The target was a HotDog ACOT-type domain-containing protein from Tepidimonas fonticaldi.

Target sequence: MAHANAHHALTVVDMAWPDQCNHHGTLFGGAALSWLDRTAFILASRELGGAVVTAALERVQFSAPLPSGHLGECLARIVRRGRRSGAVRALMDASDARGACPSRCCDVLLTYVALPD

Starting nanobody binder, numbered sequentially: QVQLVESGGGSVQAGGSLRLSCAASGNISDFYLMGWFRQAPGKEREGVAALNLADGNTYYADSVKGRFTVSLDNAKNTVYLQMNSLKPEDTALYYCAAVPRILYHKDGDPPPGIYWGQGTQVTVSA

Modelled complex:
């Protein structure tokens, strides 16, 4: 059975605000990871039914910059679900509504574990 | 569905002012950000000014700081862009955009996109 028929994905769109950008005018890598962790955290919390903590970030790739004032689309999806844990793949793409293919900015695998009730 | 309708574009001489309006129909309570983007011929679309609807923070491109002001009228569901001291380089097609707060969706389905207006032309002559 494919997992594609469940609410296993979340998209959050945000702008690269100037105060989150380096002096070259692009989003800090740490800010990008914070967006992805936040997006994946929200999804994991809903899917695991309560409070979770981030247990690991793995396979982080920064493939392209996100310039200040541009929109980034953060897509998170559940790729593995255990009893009290979940693995989430999170991607950030630069958004372009009118004519260029989205450009992959960041890709990470995150693991969340549920806290005791 | 939400639709965005821009108005207020036109032609003006350098140094002049224009005020753009973006009226949103439908339920905008789910939006996190509304703002203005522009695209000049031969250039990529770029952010001009935006407002975070949750906390009131604003963004301005460096090229417009001190000249442009973004604001919101909640009662009318309308975002404004006041453009003062206009320059020829401000000539562009200006778009309103609205960004949803959170978009749960099925894996494999395209996420609901950013809402865009159709654009309003601003032309600044020397």
């Amino acid at each position: 059975m494919a997992h594609a028929n469940a609410h296993h994905a979340l998209t959050v769109v945000d702008m690269a605000w100037p105060d989150q950008c380096n002096h070259h005018g692009t989003l800090f890598g740490g800010a990008a990871l914070s967006w992805l962790d936040r997006t994946a955290f929200i999804l994991a919390s809903r899917e695991l039914g309560g409070a979770v903590v981030t247990a690991a970030l793995e396979r982080v790739q920064f493939s392209a910059p996100l310039p200040s004032g541009h929109l980034g689309e953060c897509l998170a999806r559940i790729v593995r679900r255990g009893r009290r844990s979940g693995a989430v793949r999170a991607l950030m793409d630069a958004s372009d509504a009118r004519g260029a293919c989205p450009s992959r900015c960041c890709d990470v695998l995150l693991t969340y574990v549920a806290l005791p009730d | 569905q939400v639709q965005l309708v821009e108005s207020g574009g036109g032609s003006v001489q350098a140094g002049g002012s224009l005020r753009l309006s973006c009226a949103a129909s439908g339920n905008i309570s789910d939006f996190y950000l509304m703002g203005w983007f522009r695209q000049a011929p031969g250039k990529e679309r770029e952010g001009v000014a935006a407002l975070n609807l949750a906390d009131g923070n604003t963004y301005y491109a460096d090229s417009v700081k001190g000249r442009f002001t973004v604001s919101l009228d909640n009662a009318k569901n309308t975002v404004y862009l006041q453009m003062n001291s206009l320059k020829p380089e401000d000539t562009a097609l200006y778009y309103c955009a609205a960004v949803p707060r959170i978009l749960y969706h099925k894996d494999g389905d395209p996420p609901p996109g950013i809402y865009w207006g159709q654009g309003t032309q601003v032309t600044v002559s020397a």

All structures and binding effects described here were predicted, and none was measured.

## Design 1: Leu33 and Asp107

The binder changes p.Leu33Met and p.Asp107Arg replaced residues resting on target Trp17 and Arg77, respectively. With both in place, predicted engagement was far worse than for the starting nanobody, which remained the current lead. No reliable binding pose emerged, although repulsion between Arg107 and target Arg77 was one possible cause.

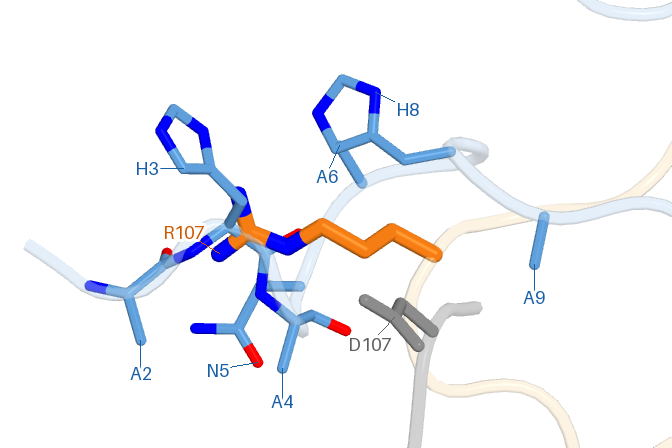
Change p.Asp107Arg overlaid on the earlier pose near target Asn5, Ala6 and His8, with the old side chain gray, the new orange and target residues blue. Dashes in these pictures mark polar contacts in a single prediction; the discussion ignores those that don't recur across predictions.

## Design 2: Tyr32 and Tyr59

Before p.Tyr32Phe and p.Tyr59Leu, binder Tyr32 hydrogen-bonded to target Asp14 and Trp17, while Tyr59 lay against target Met15, Trp17, Pro18 and Gly69. The pair rendered the binder less potent in the prediction. The complex could not be modelled confidently, but losing a bonding hydroxyl and a broad aromatic face plausibly contributed.

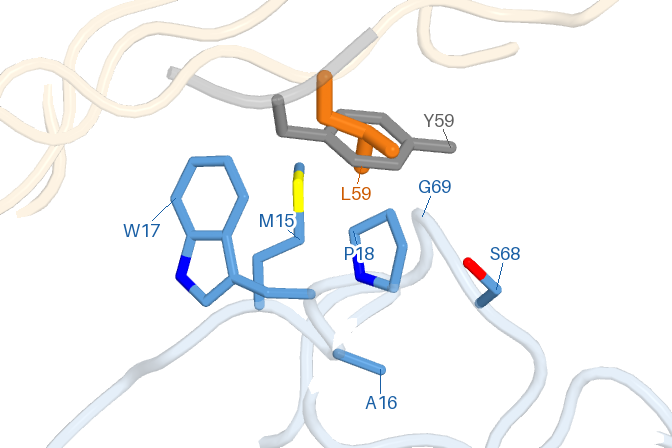
Change p.Tyr59Leu beside target Met15, Trp17, Pro18 and Gly69.

## Design 3: Ile102 and Leu103

In the binder's CDR3 loop, p.Ile102Leu altered a contact with target Leu10, and p.Leu103Val shortened a residue packed against and backbone-bonded to target Thr11. Together they helped predicted binding, and this design became the current lead. Leu102 additionally reached target Val12, while Val103 kept only the backbone hydrogen bond. Broader hydrophobic contact may have helped, although neither change was tested alone.

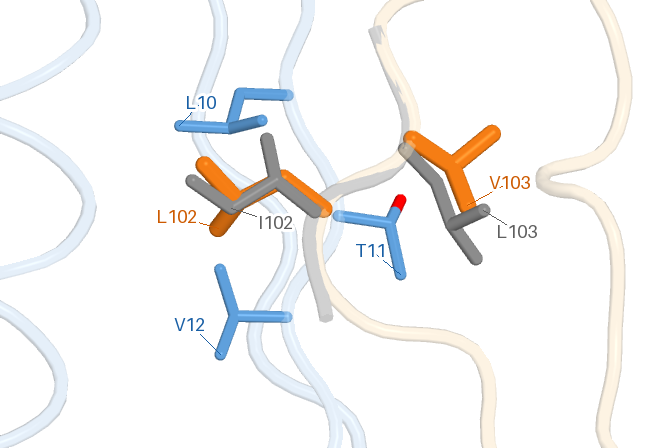
Changes p.Ile102Leu and p.Leu103Val beside target Leu10, Thr11 and Val12.

## Design 4: Asp30, Asp55, Leu102 and Ile114

Changes p.Asp30Ser and p.Asp55Ser, at positions without stable contacts, accompanied p.Leu102Ile, facing target Leu10 and Val12, and p.Ile114Val, facing target Val13 and Leu71. The target was predicted to be engaged about as well as by the current lead, which was retained. Ile102 lost target Val12, whereas Val114 preserved both contacts, suggesting that a smaller hydrophobic residue sufficed there.

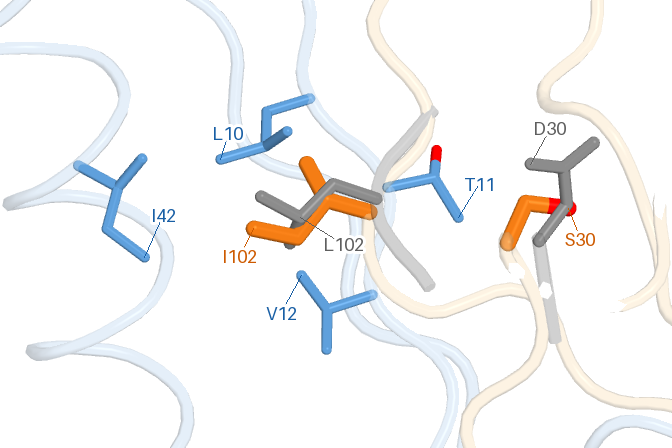
Changes p.Leu102Ile and p.Asp30Ser, with target Leu10, Val12 and Ile42.

## Design 5: Asn57, Arg101, Lys106 and Ile114

This design combined p.Asn57Lys, p.Arg101Phe, p.Lys106Ser and p.Ile114Val. Asn57 had grazed target Trp17, and Arg101 target Thr11 and Val12; Lys106 had rested on target Ala6, and Ile114 on target Val13 and Leu71. The set made the binder more potent in the model and was carried forward.

Lys57 packed against target Trp17 and formed a salt bridge with target Asp19, a plausible but unisolated source of the gain. Phe101 and Ser106 made only glancing contacts, Val114 kept its partners, and binder Trp116 regained contact with target Leu71.

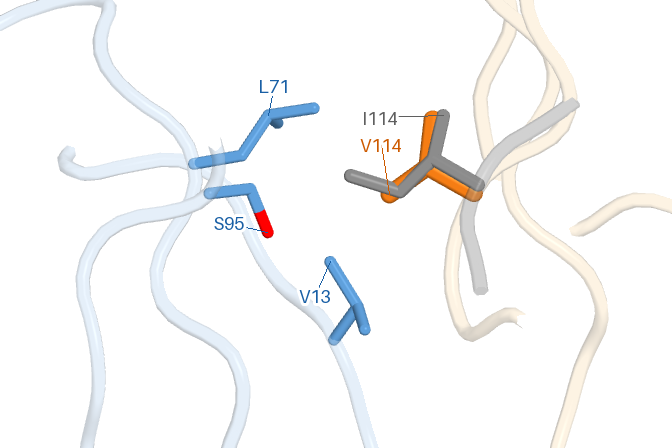
Change p.Ile114Val beside target Val13, Leu71 and Ser95.

## Design 6: Leu33, Asn52, Thr58 and Val114

Changes p.Leu33Val and p.Asn52Tyr altered residues lying against target Trp17, p.Thr58Met one that skimmed it, and p.Val114Gln one contacting target Val13 and Leu71. The combination severely hurt computed binding and was discarded. Without a dependable pose, disturbed packing around target Trp17 and a polar amide on a hydrophobic patch remained conjectures.

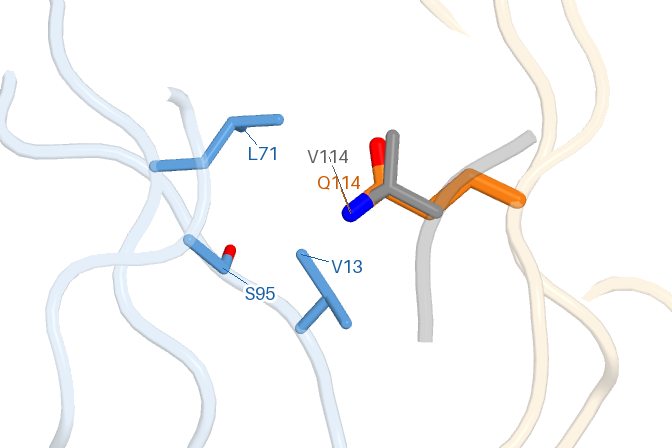
Change p.Val114Gln beside target Val13, Leu71 and Ser95.

## Design 7: Tyr59 and Ser106

Change p.Tyr59Arg removed the ring covering target Met15, Trp17, Pro18 and Gly69, while p.Ser106Thr altered a light contact with target His7 and Ala9. With these in place, modelled engagement was worse than for the current lead.

Arg59 formed a salt bridge with target Asp19 but kept only Trp17 of its former partners, and Thr106 stayed peripheral. Binder Glu44 and Gly47 gained hydrogen bonds, Ala50 shifted from target Met15 to Trp17, and binder Leu33 and Asn52 lost that tryptophan. The new polar interactions apparently did not compensate for the disrupted packing.

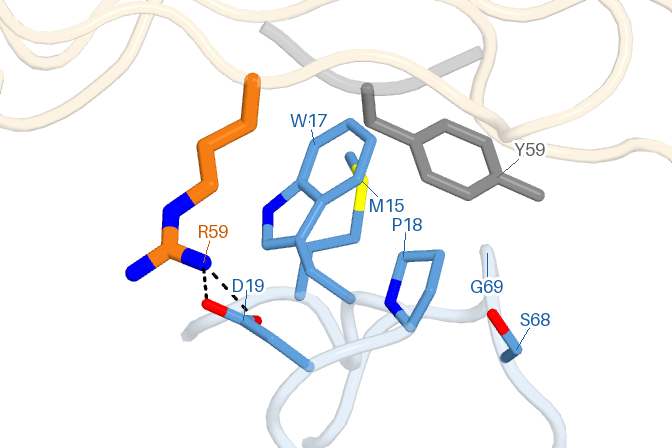
Change p.Tyr59Arg beside target Met15, Trp17, Pro18 and Asp19.

## Design 8: Ala50 and Ser106

Changes p.Ala50Glu and p.Ser106Lys replaced an alanine set against target Met15 and a serine brushing target His7 and Ala9. They left the binder with far lower predicted potency and were not kept. No convincing pose was found. Because earlier leads had tolerated Lys106, a larger, charged residue against the target's methionine was the likelier cause.

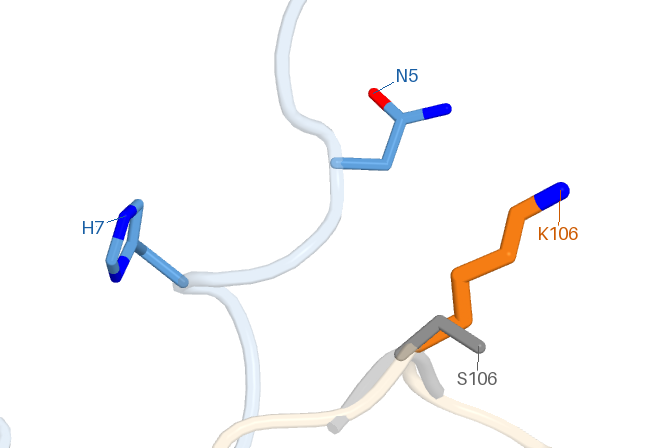
Change p.Ser106Lys near target Asn5 and His7.

## Design 9: Leu102, His105, Ser106 and Gly113

The changes were p.Leu102Tyr, p.His105Met, p.Ser106Asn and p.Gly113Val. Leu102 had contacted target Leu10 and Ile42, while His105 had packed against target Ala9 and Leu10 and hydrogen-bonded to Ala9 and Thr11. Ser106 and Gly113 had made marginal contacts. The set hurt predicted binding and was dropped.

Met105 retained only the backbone bond to target Ala9, and Tyr102 only target Leu10. Binder Asp107 gained target His7, while binder Val99 lost target Leu71. Methionine's inability to replace the histidine's side-chain hydrogen bond may have contributed.

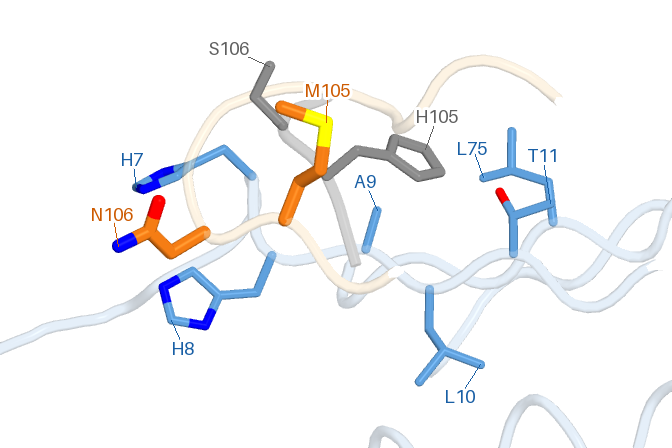
Changes p.His105Met and p.Ser106Asn beside target His7, Ala9, Leu10 and Thr11.

## Design 10: Asn52 and Gly108

Change p.Asn52Gln lengthened a residue touching target Trp17, and p.Gly108Asp replaced one without a persistent contact. With both in place, the target was predicted to be engaged better, and this design became the current lead. Gln52 still touched the tryptophan and Asp108 found no stable partner, so the contacts did not explain the gain.

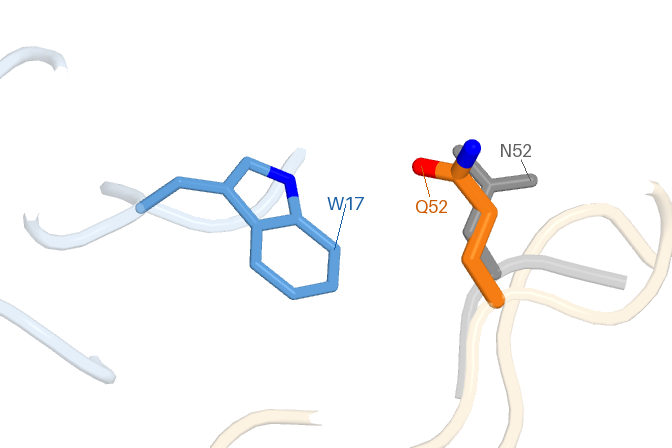
Change p.Asn52Gln beside target Trp17.

## Design 11: Tyr32 and Tyr59

Changes p.Tyr32Phe and p.Tyr59Leu recurred in the current lead, where Tyr32 hydrogen-bonded to target Asp14 and Tyr59 covered target Met15, Trp17, Pro18 and Gly69. They again rendered the binder less potent in the model.

Phe32 had no lasting contact, and Leu59 reached only target Trp17, which binder Gln52 and Lys57 lost. As in Design 7, binder Ala50 moved from target Met15 to Trp17, and binder Gly47 bonded to target Gly69. This repeated rearrangement suggested that Tyr59 helped position the binder.

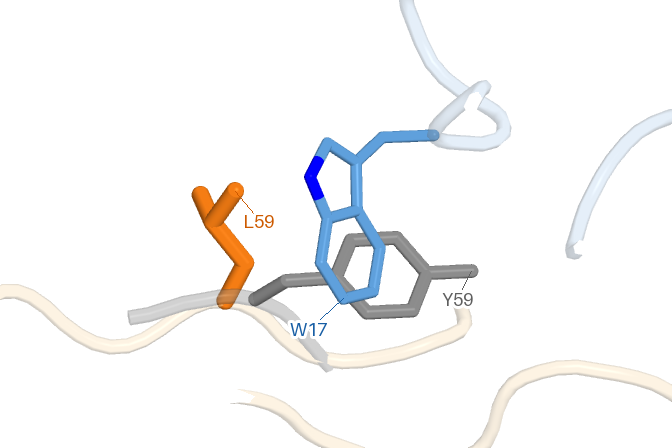
Change p.Tyr59Leu beside target Trp17, with the earlier binder overlaid on the new pose.

## Design 12: Leu102 and Gly113

Change p.Leu102Phe enlarged a residue on target Leu10, and p.Gly113Asp replaced a glycine grazing target Thr11 and Val13. The pair hurt computed binding and was not retained. Phe102 kept its contact, while Asp113 pressed against target Val13 and Glu73. Repulsion between the neighbouring carboxylates was a likely cost.

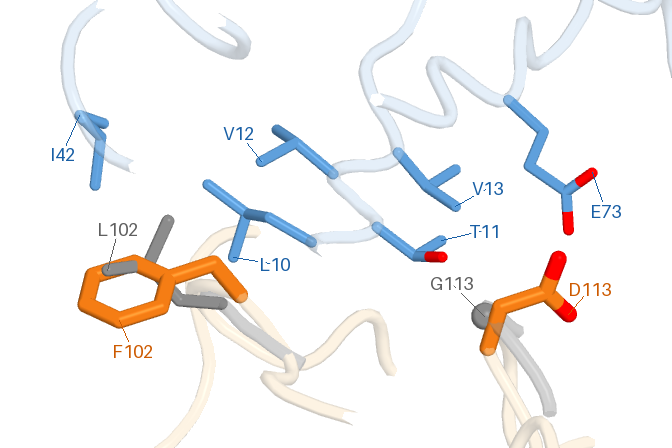
Changes p.Leu102Phe and p.Gly113Asp beside target Leu10, Val13 and Glu73.

## Design 13: Ile28, Pro100, Pro110 and Gly113

Changes p.Ile28Val, p.Pro100Arg and p.Pro110Asn affected residues without stable contacts, and p.Gly113Ala one lightly touching target Thr11 and Val13. With these in place, predicted engagement improved, and the design became the current lead.

The new residues made glancing contacts at most. However, binder Phe101 gained a backbone hydrogen bond to target Val13, and both Phe101 and Leu102 packed against target Val12, although binder Val114 lost target Leu71. Removing the prolines may have let CDR3 align more closely with the target strand.

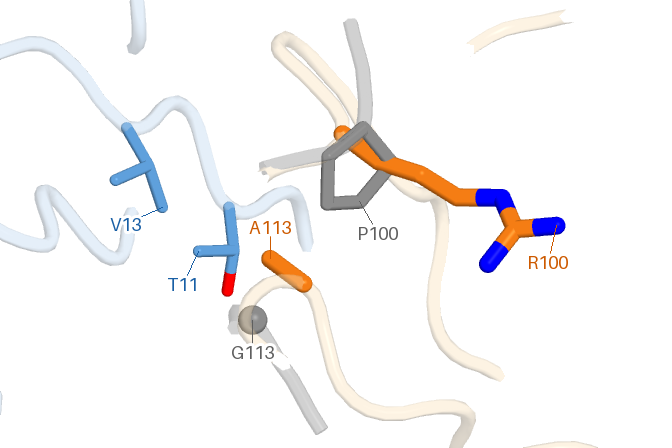
Changes p.Gly113Ala and p.Pro100Arg near target Thr11 and Val13.

## Design 14: Tyr32, Val103, Asp107 and Val114

This design combined p.Tyr32Ile, p.Val103Thr, p.Asp107Gly and p.Val114Asn. Tyr32 had hydrogen-bonded to target Asp14, and Val103 to the backbone of target Thr11; Asp107 had skimmed target His8, and Val114 had covered target Val13 and Glu73. The changes made the binder far less potent in the prediction and were discarded. The pose was uncertain, but losing the tyrosine hydroxyl and making position 114 polar were plausible causes.

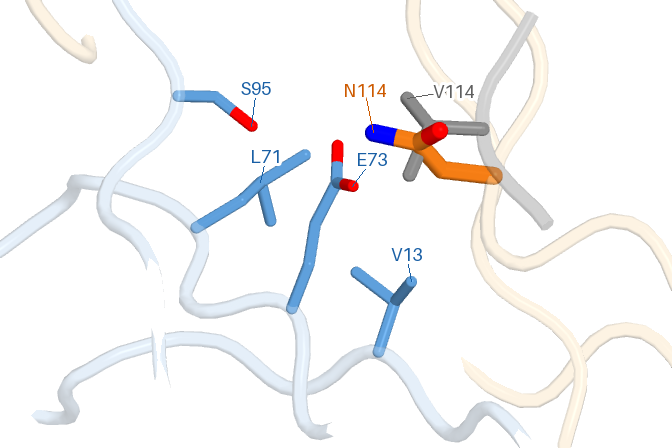
Change p.Val114Asn beside target Val13, Leu71 and Glu73.

## Design 15: Tyr32, Gln52, Tyr59 and Leu102

Changes p.Tyr32Phe, p.Gln52Trp, p.Tyr59Gln and p.Leu102Ala affected contacts with, respectively, target Asp14, Trp17, the patch around Met15, and the hydrophobic group of Leu10, Val12 and Ile42. Together they greatly hurt predicted binding, and the current lead stood. No trustworthy pose was obtained; probably several anchoring contacts were weakened at once.

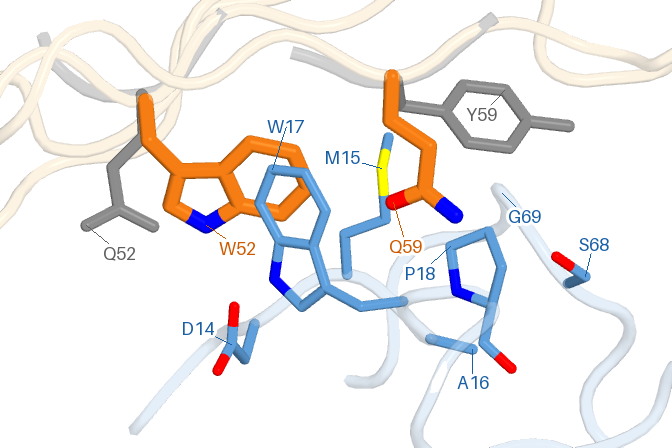
Changes p.Tyr59Gln and p.Gln52Trp overlaid on the earlier pose near target Met15, Trp17 and Pro18.

## The resulting binder

Design 13 was the best overall, with a confidently modelled interface and far better predicted binding than the starting nanobody.

Its sequence was: QVQLVESGGGSVQAGGSLRLSCAASGNVSDFYLMGWFRQAPGKEREGVAALQLADGKTYYADSVKGRFTVSLDNAKNTVYLQMNSLKPEDTALYYCAAVRFLVYHSDDDNPPAVYWGQGTQVTVSA

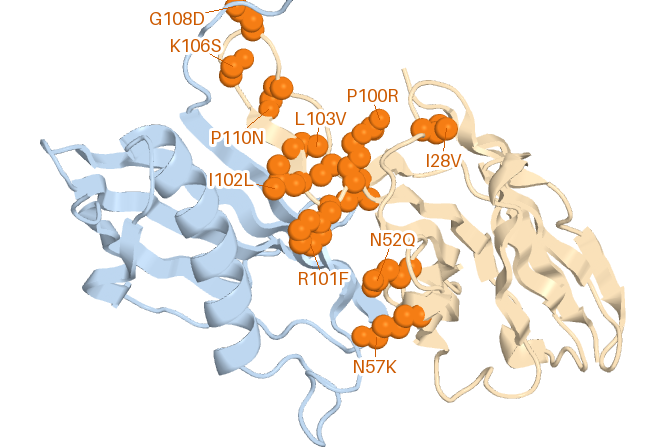
The final complex, with the target pale blue, the binder pale orange and side chains differing from the start as orange spheres.

The predictions favored a CDR3 running along the target strand from His8 to Val13, held by backbone hydrogen bonds from binder positions 101, 103 and 105. Leucine at 102 suited target Leu10, Val12 and Ile42, histidine at 105 bonded to target Thr11, and Tyr104 packed against target His7, Leu10 and Arg46. Hydrophobic binder residues Phe37, Val99, Val114 and Trp116 covered the patch around target Val13, Met15 and Leu71.

Elsewhere, the models favored tyrosine at 32 for target Asp14, tyrosine at 59 across target Met15, Trp17 and Pro18, and a small residue at 50. Binder Leu33, Gln52 and Lys57 surrounded target Trp17, although the lysine's salt bridge was absent from the final model. The predictions argued against replacing Tyr32, Tyr59 or His105, placing an acidic residue at 50 or 113, or placing a polar amide at 114. Because every design combined changes, these preferences remained inferences.